# Antibody Fv variants against a Phytophthora integrase zinc-binding domain-containing protein

The binder covers a surface of helices, loops and short stretches of strand, where acidic and basic side chains lie among nonpolar ones. This surface belongs to an integrase zinc-binding domain-containing protein from Phytophthora, and the sequence shown may be one domain of it.

Target sequence: MDLRDEIVSAYADDAVYTGIVAYLRAPSDEILGALSRNTRNQIDRYHLDGDLLCYNIDKFDAPRVVVPNDDDLRARIIHEFHDSPMGAHLGREKTFAAVSRDFFWPHMYKWVRKWVRTCDTCQ

Starting antibody Fv: VH: EVQLVESGAEVKKPGSSVKVSCKASGGTFSSYSISWVRQAPGQGLEWMGRILPILGLARYAQKFQGRVTITADESTSTAYMELSSLRSEDTAVYYCARALSASEPFALAYWGQGTTVTVSS VL: QSALTQPASVSGSLGQSVTISCTGTSSDFGNLEDVSWYQQHPGKAPNLMIYDTNRFSGVSNRFSGSKSGNTASLTISGLQAEDEADYYCSSELSLTSLVFGGGTKLTVL

Co-folded model of the target and the binder:
Amino acid sequence: MDLRDEIVSAYADDAVYTGIVAYLRAPSDEILGALSRNTRNQIDRYHLDGDLLCYNIDKFDAPRVVVPNDDDLRARIIHEFHDSPMGAHLGREKTFAAVSRDFFWPHMYKWVRKWVRTCDTCQ
Amino acid sequence: EVQLVESGAEVKKPGSSVKVSCKASGGTFSSYSISWVRQAPGQGLEWMGRILPILGLARYAQKFQGRVTITADESTSTAYMELSSLRSEDTAVYYCARALSASEPFALAYWGQGTTVTVSS
Amino acid sequence: QSALTQPASVSGSLGQSVTISCTGTSSDFGNLEDVSWYQQHPGKAPNLMIYDTNRFSGVSNRFSGSKSGNTASLTISGLQAEDEADYYCSSELSLTSLVFGGGTKLTVL
Repeated sequence: MDLRDEIVSAYADDAVYTGIVAYLRAPSDEILGALSRNTRNQIDRYHLDGDLLCYNIDKFDAPRVVVPNDDDLRARIIHEFHDSPMGAHLGREKTFAAVSRDFFWPHMYKWVRKWVRTCDTCQ
Repeated sequence: EVQLVESGAEVKKPGSSVKVSCKASGGTFSSYSISWVRQAPGQGLEWMGRILPILGLARYAQKFQGRVTITADESTSTAYMELSSLRSEDTAVYYCARALSASEPFALAYWGQGTTVTVSS
Repeated sequence: QSALTQPASVSGSLGQSVTISCTGTSSDFGNLEDVSWYQQHPGKAPNLMIYDTNRFSGVSNRFSGSKSGNTASLTISGLQAEDEADYYCSSELSLTSLVFGGGTKLTVL
């Protein structure tokens, strides 16, 4: 299963994103009202590209792919974008920038910081 | 060892579309961004957009939004750029370029040979 | 009207050094952290020379990149005839988009 398919299949097991996907597929006041206040305040930033959930950080910039709350999946993405072409691992800030170009999830900077802090090669 | 081979030159009439292919070899395709860059005769380089093949989502320069479509086929390691509603000012050499690495998507390390597209009546 | 400004041309004699500048507007770029430099000979695809301040694999140590604030610089020391080419800088306009400078023609006298 490739990364796109893993992301898509993981939305169903994420309490927040399963609700957002359900709303986007069949908009109604009932479904909207069942979302948390924070989700409702941000709902206009989300859209679907086929089965893939996307988030607009800024209306003038390209949307990012939402990665559900799956520790293994998020860690694999950070790892892929952490490696430097010079063989040295990127620091926290450059790793965050690299992941942020295409991906989004809540508190992503904190996730990247934690991952880099525990990276054996970076120590 | 990373090589990008583009499709052959095209002569097109105004109002038509062109689709240029870019076949990559000698490395991992899915995790590295492919950008499309054009250069009109005697002019500078102009970034059109990029795709991250594993996601299948493209990003476009605002100037080209609505006219350009960038796609990728992981099974053939091939990216495509389609430009519609062609005008004479779209006459240019169209390059594909692969990012240096997943973490450096805008350091364009490997370039195709360029595809000349001529738009004339 | 690129958001990155380069001189249209520079020249230098064999064996001398030249510096090509690339300046962004502060409102668009802040610090120029991800500037790359490309060399292009007539009729050929561009070649990556410098990414950030690092030389790409196989690039002569006569080429060096530096940055300060909103200006990046490419310095070519010990000019040789084959250095005569067009040079482009690039930088992120945003995390998802790229822009090239207008290009600089280097003439070796």

Residues are numbered sequentially along each chain, not by an antibody scheme. All structures are computed, and each change in binding is a model's assessment of the interface, not a measurement.

In the starting design, the heavy-chain CDR-H2 loop lies over target Leu3, Val65, Asp102 and Phe103, while CDR-H3 covers target Phe81, Pro85 and Arg101. The light chain meets target Asp61, Ala62, Lys94 and Arg101. This design serves as the first lead.

Design 1. Heavy-chain L52R puts a long, charged side chain in place of a CDR-H2 leucine that rests against target Asp102. The mutation is predicted to be damaging. The model cannot place this variant reliably, so its contacts are unknown. Although arginine might seem a good partner for aspartate, heavy-chain Arg50 and Arg59 already pair with this one, and another arginine probably crowds the site.

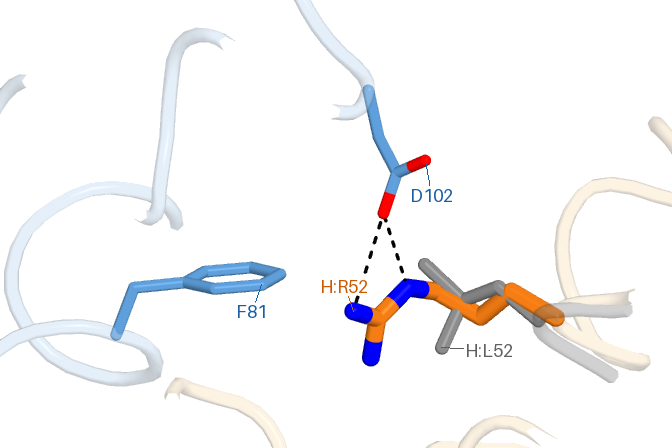
Heavy-chain L52R near target Phe81 and Asp102, with the old side chain in gray, the new one in orange and target residues in blue. The close-ups each come from a single predicted structure, whose polar contacts are dashed; the text counts only contacts that most of the models share.

Design 2. Light-chain D52A removes the CDR-L2 carboxylate that forms a salt bridge with target Lys94. The change is predicted to be tolerated, and the starting design remains the current lead. Alanine has no lasting contact with the target. The lost ion pair apparently contributes little, as is common where water competes for the charges.

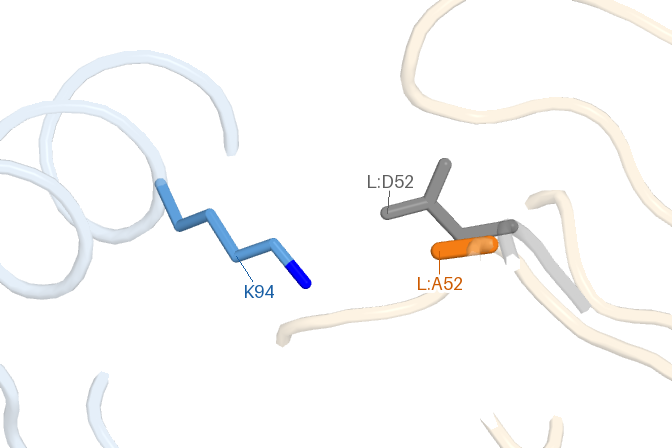
Light-chain D52A beside target Lys94.

Design 3. Heavy-chain R59V replaces a CDR-H2 arginine that lies against target Ala62, hydrogen-bonds to the Pro63 backbone and forms a salt bridge with Asp102. This is a far poorer predicted binder than the current lead. No dependable bound arrangement emerges. Valine lacks the reach, charge and side-chain donors of arginine, which likely ties two separate stretches of the target to the antibody.

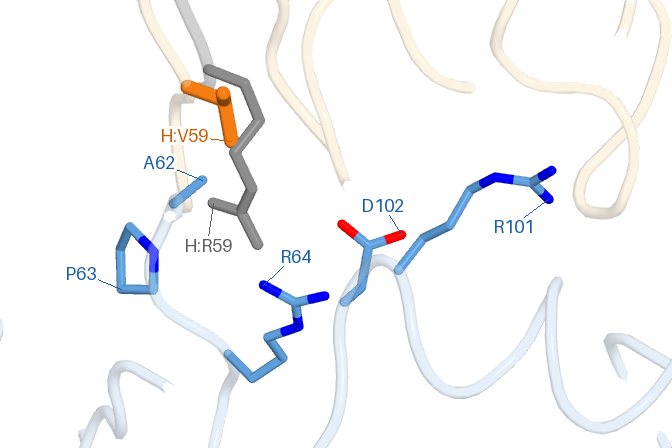
Heavy-chain R59V with target Ala62, Pro63 and Asp102.

Design 4. Heavy-chain I54M exchanges a CDR-H2 isoleucine touching target Leu3 for an unbranched nonpolar residue. The mutation is predicted to boost binding and is carried forward in the current lead. Methionine keeps the Leu3 contact, and heavy-chain Ser31 now also nestles against its hydrogen-bond partner, target Glu80. The longer, more flexible side chain may let this part of the antibody settle more closely.

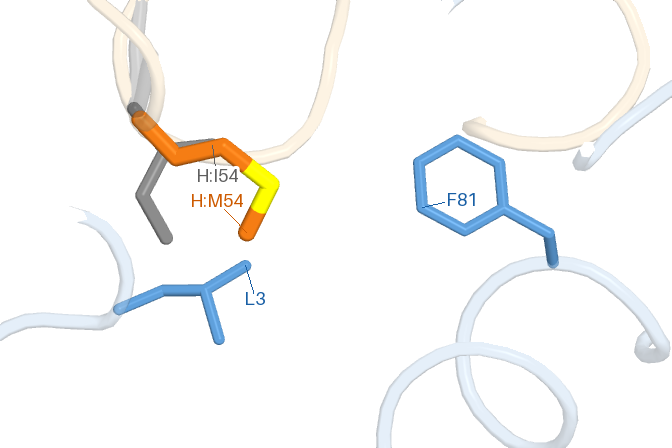
Heavy-chain I54M near target Leu3 and Phe81.

Design 5. Heavy-chain E104P introduces proline into CDR-H3, where the glutamate leans on target Pro85. It is predicted to diminish binding sharply. The modelled complex is too uncertain for contacts to be read. Proline restricts the backbone and removes its amide hydrogen, so a plausible cause is distortion of the loop that spans target Phe81 to Pro85.

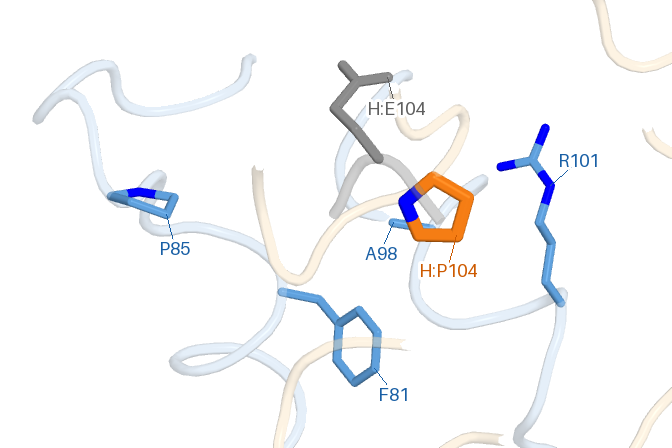
Heavy-chain E104P with target Phe81, Pro85, Ala98 and Arg101.

Design 6. Light-chain S97T adds a methyl group to a CDR-L3 serine with no persistent target contact. Predicted binding is essentially unchanged, and the current lead keeps serine. Threonine also stays clear of the target, which fits a conservative change outside the contact surface.

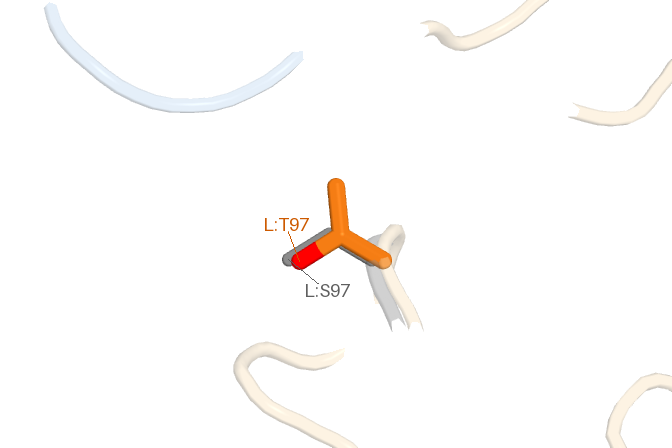
Light-chain S97T, with no target residue near enough to be drawn.

Design 7. Heavy-chain L57K places lysine where a CDR-H2 leucine sits against target Asp49. The variant is neither a better nor a poorer predicted binder and is not retained. Lysine forms a salt bridge with Asp49, and heavy-chain Leu52 gains contact with target Phe81 and Phe103. The new attraction may only repay the cost of taking water from the charges and ordering a flexible side chain.

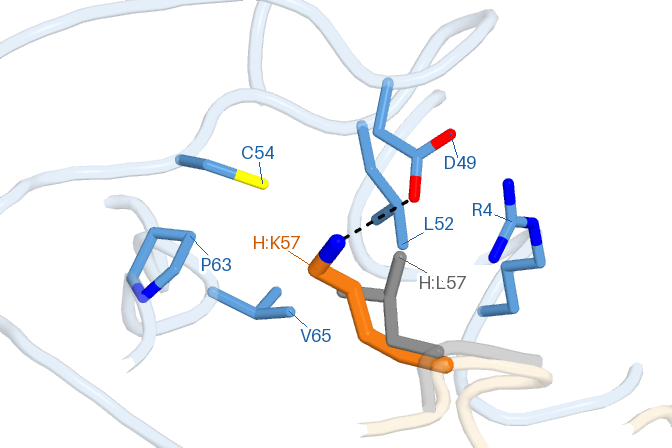
Heavy-chain L57K among target Arg4, Asp49, Pro63 and Val65.

Design 8. Light-chain Y51R changes a framework tyrosine that touches target Pro85 in the current lead. The mutation is predicted to be tolerated, without enough benefit to be kept. Arginine meets target Met86 but brings its positive charge near target Arg101, which loses its salt bridge to light-chain Asp34. Heavy-chain Glu104 trades contact with target Pro85 for a hydrogen bond to Ser84, while heavy-chain Leu52 and Leu100 reach target Phe81 and Met86, respectively. These gains and losses seem to cancel.

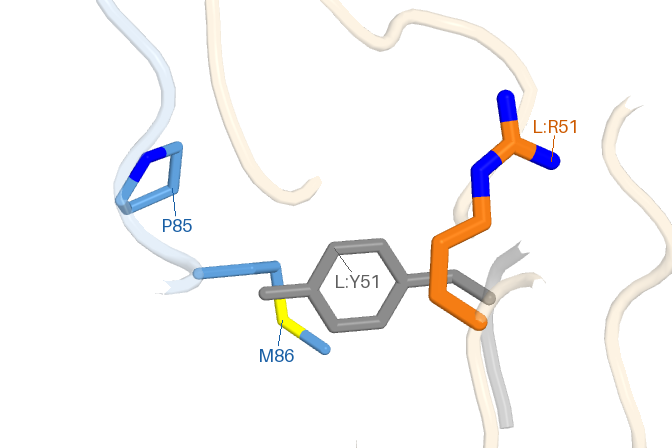
Light-chain Y51R beside target Pro85 and Met86.

Design 9. Light-chain L95P introduces proline into CDR-L3, where the leucine lies along target Arg101. This is predicted to be advantageous, and the mutation joins heavy-chain I54M in the current lead. Proline only grazes target Asp61, Arg64 and Arg101, so direct contacts do not explain the gain. Its ring may hold the loop in a shape that presents light-chain Ser94 and Thr96 to target Asp61.

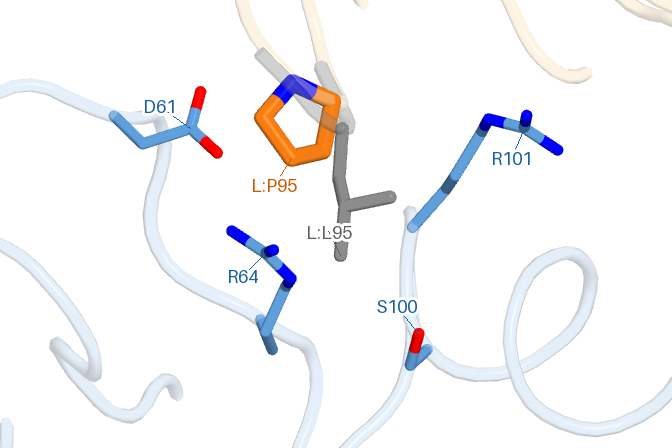
Light-chain L95P with target Asp61, Arg64 and Arg101.

Design 10. Heavy-chain L55I moves the branch point of a CDR-H2 leucine that contacts target Val65 and Phe103 and hydrogen-bonds through its backbone to target Arg4. The predicted effect is neutral, so leucine stays. Isoleucine preserves these interactions, and heavy-chain Leu52 also reaches target Phe103. This nonpolar patch appears to accept either shape.

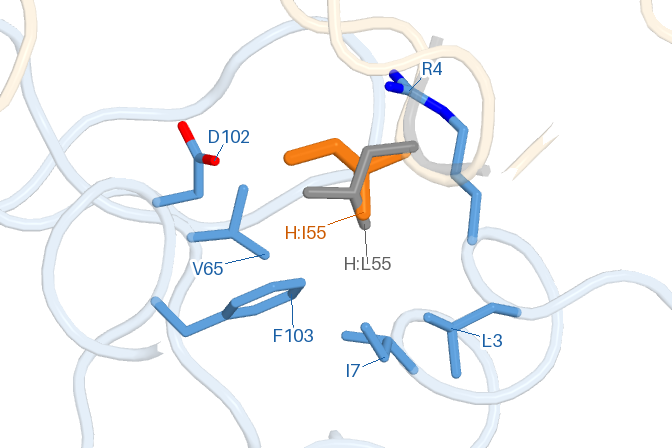
Heavy-chain L55I among target Leu3, Arg4, Val65 and Phe103.

Design 11. Light-chain T96D replaces a CDR-L3 threonine that fits against target Asp61 and Ala62, hydrogen-bonding to Asp61 and to the Ala62 backbone. The result is a poorer predicted binder. Aspartate instead forms a salt bridge with target Arg101, close to the like charge of target Asp102. Light-chain Ser94 loses its hydrogen bond to target Asp61, although heavy-chain Arg59 gains one to the target Arg101 backbone. The new interactions apparently cannot make up for releasing the Asp61 loop.

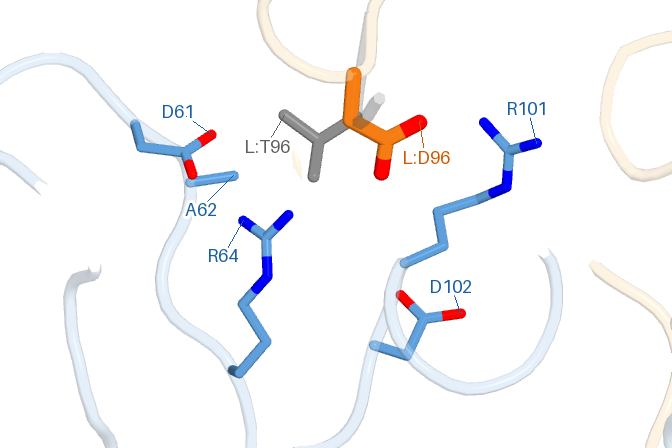
Light-chain T96D with target Asp61, Ala62, Arg101 and Asp102.

Design 12. Heavy-chain P105G removes a CDR-H3 proline ring that rests on target Arg101. The mutation is predicted to diminish binding. Glycine scarcely reaches Arg101, and both heavy-chain Glu104 and light-chain Tyr51 lose contact with target Pro85. These wider losses suggest that the proline supports the loop's shape as well as supplying contact surface.

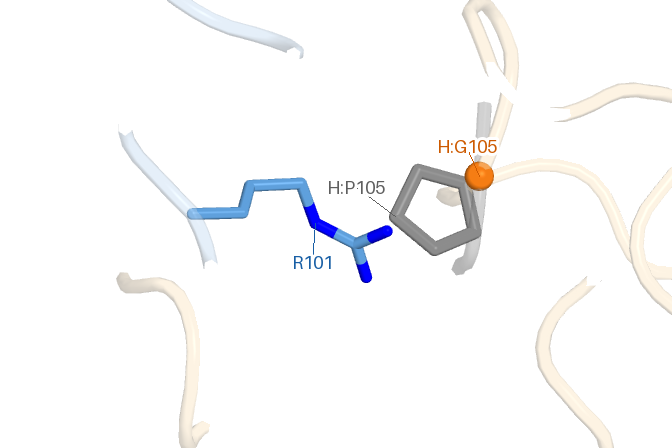
Heavy-chain P105G beside target Arg101.

Design 13. Heavy-chain S103L substitutes leucine for a CDR-H3 serine that hydrogen-bonds to the backbone of target Asp83. It is predicted to be severely damaging. The model finds no convincing way to seat the antibody. Leucine has no hydroxyl for that bond and is probably too bulky for the space the serine occupies.

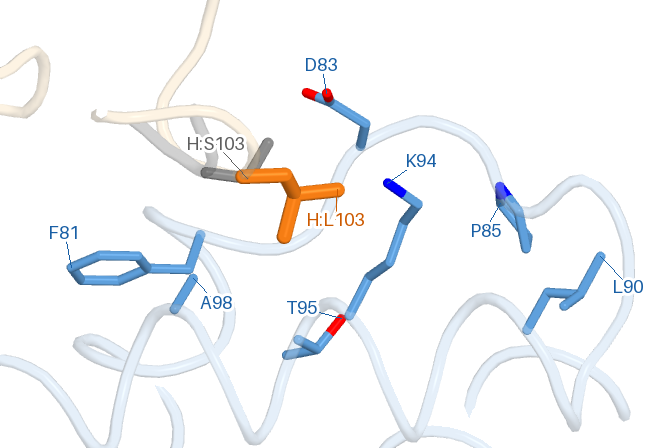
Heavy-chain S103L among target Phe81, Asp83, Pro85, Leu90 and Lys94.

Design 14. Light-chain T96I keeps the branching of the threonine but removes its hydroxyl, at the position that contacts and hydrogen-bonds to target Asp61 and Ala62. Predicted binding falls below that of the current lead. Isoleucine retains only nonpolar contact with Ala62. Together with design 11, this suggests that the site favors a small hydrogen-bond donor, a role that neither a carboxylate nor a hydrocarbon can fill.

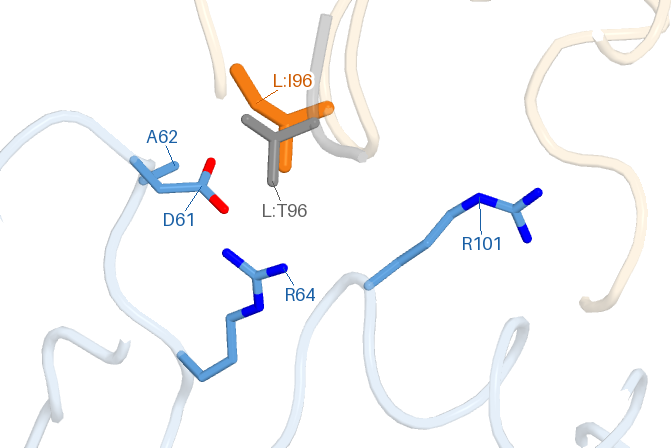
Light-chain T96I with target Asp61, Ala62, Arg64 and Arg101.

Design 15. Heavy-chain S101A takes the hydroxyl from a CDR-H3 serine that touches target Pro85. The change is predicted to be tolerated, and the current lead is unchanged. Alanine maintains the contact, while heavy-chain Leu52 picks up target Phe103. A small side chain seems sufficient here, with or without a polar group.

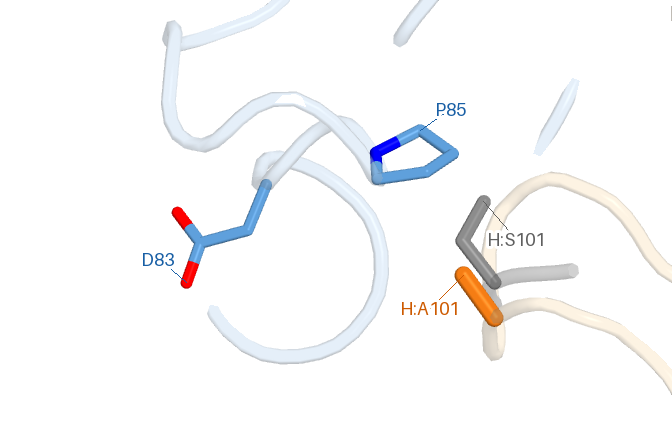
Heavy-chain S101A near target Asp83 and Pro85.

Design 16. Light-chain P95N swaps the CDR-L3 proline, which lightly brushes target Asp61, Arg64 and Arg101, for asparagine. This variant is a poorer predicted binder, so proline stays. Asparagine makes no stable target contact. Light-chain Ser94 loses its hydrogen bond to target Asp61, and light-chain Thr96 loses both its close fit against Asp61 and its bond to the target Ala62 backbone. The loosening on either side supports the idea that proline positions its neighbors.

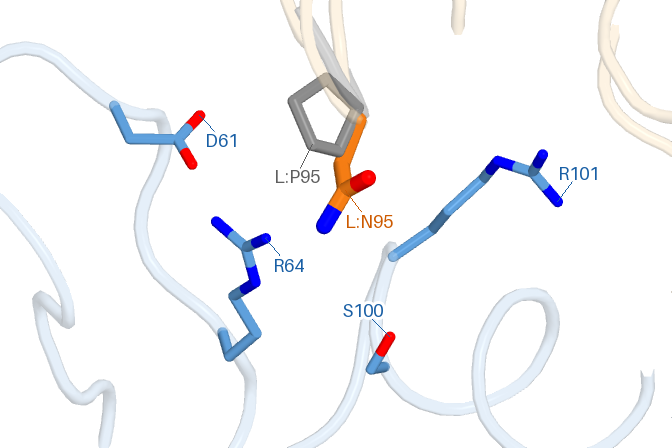
Light-chain P95N with target Asp61, Arg64 and Arg101.

Design 17. Heavy-chain G56R adds a long, basic side chain to CDR-H2, where glycine only skims target Arg4. The mutation is predicted to boost binding, and this design becomes the current lead. Arginine forms salt bridges with target Asp2 and Asp5 and lies against Arg4 despite their like charges. Heavy-chain Met54 gains a backbone-to-backbone hydrogen bond with target Arg4, while heavy-chain Leu55 loses contact with target Val65. Attraction to the flanking aspartates likely outweighs the repulsion and the lost contact.

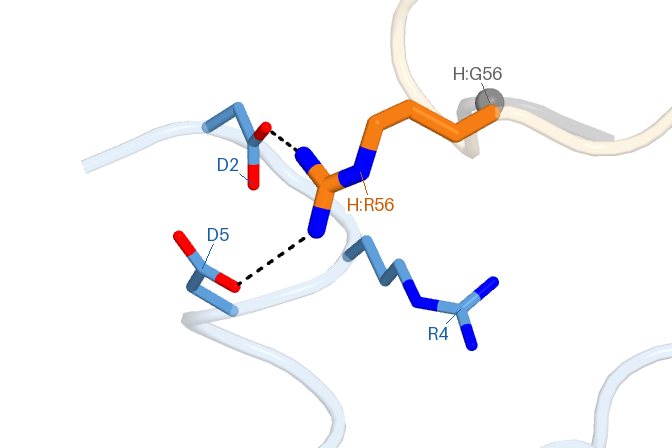
Heavy-chain G56R beside target Asp2, Arg4 and Asp5.

Design 17 is the best of the series, combining heavy-chain I54M and G56R with light-chain L95P. It is a far better predicted binder than the starting design, although confidence in its modelled interface is moderate.

Final antibody Fv: VH: EVQLVESGAEVKKPGSSVKVSCKASGGTFSSYSISWVRQAPGQGLEWMGRILPMLRLARYAQKFQGRVTITADESTSTAYMELSSLRSEDTAVYYCARALSASEPFALAYWGQGTTVTVSS VL: QSALTQPASVSGSLGQSVTISCTGTSSDFGNLEDVSWYQQHPGKAPNLMIYDTNRFSGVSNRFSGSKSGNTASLTISGLQAEDEADYYCSSELSPTSLVFGGGTKLTVL

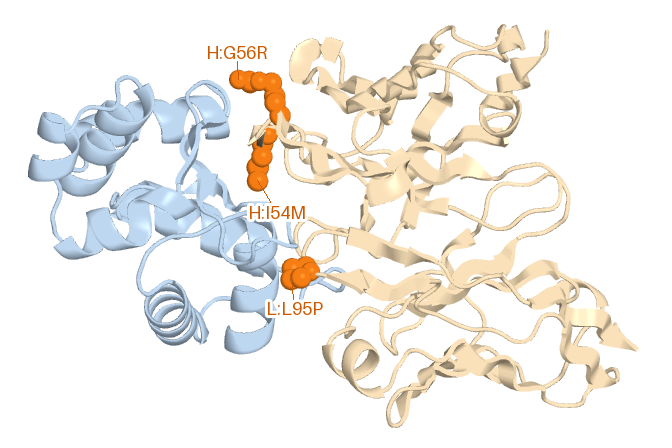
The whole final complex, with the target in pale blue, the binder in pale orange and the side chains that differ from the start as orange spheres.

Against this target, the predictions favor a CDR-H2 that combines basic and nonpolar side chains. Heavy-chain Arg50 and Arg59 pair with target Asp102, and heavy-chain Arg56 with target Asp2 and Asp5. Among them, the heavy chain does best with leucine at 52, methionine at 54 and leucine or isoleucine at 55, covering target Leu3, Phe81, Asp102 and Phe103.

In CDR-H3, the predictions favor keeping heavy-chain Ser103, Glu104 and Pro105, which offer a small hydroxyl to the target Asp83 backbone and a surface for target Pro85 and Arg101. In CDR-L3, they favor light-chain Pro95 between Ser94 and Thr96, whose hydroxyls engage the target loop at Asp61 and Ala62. Heavy-chain positions 57 and 101 and light-chain positions 51, 52 and 97 accept the substitutions tried.

The changes to avoid in the heavy chain are arginine at 52, a short nonpolar residue at 59, hydrophobic bulk at 103, proline at 104 and glycine at 105. In the light chain, they are giving up the proline at 95 or the hydroxyl at 96. A new salt bridge alone is a poor guide, since predicted binding rises with one at heavy-chain 56, holds level at heavy-chain 57 and falls at light-chain 96. The predictions favor added charge where it reaches new partners and leaves the existing hydrogen bonds intact.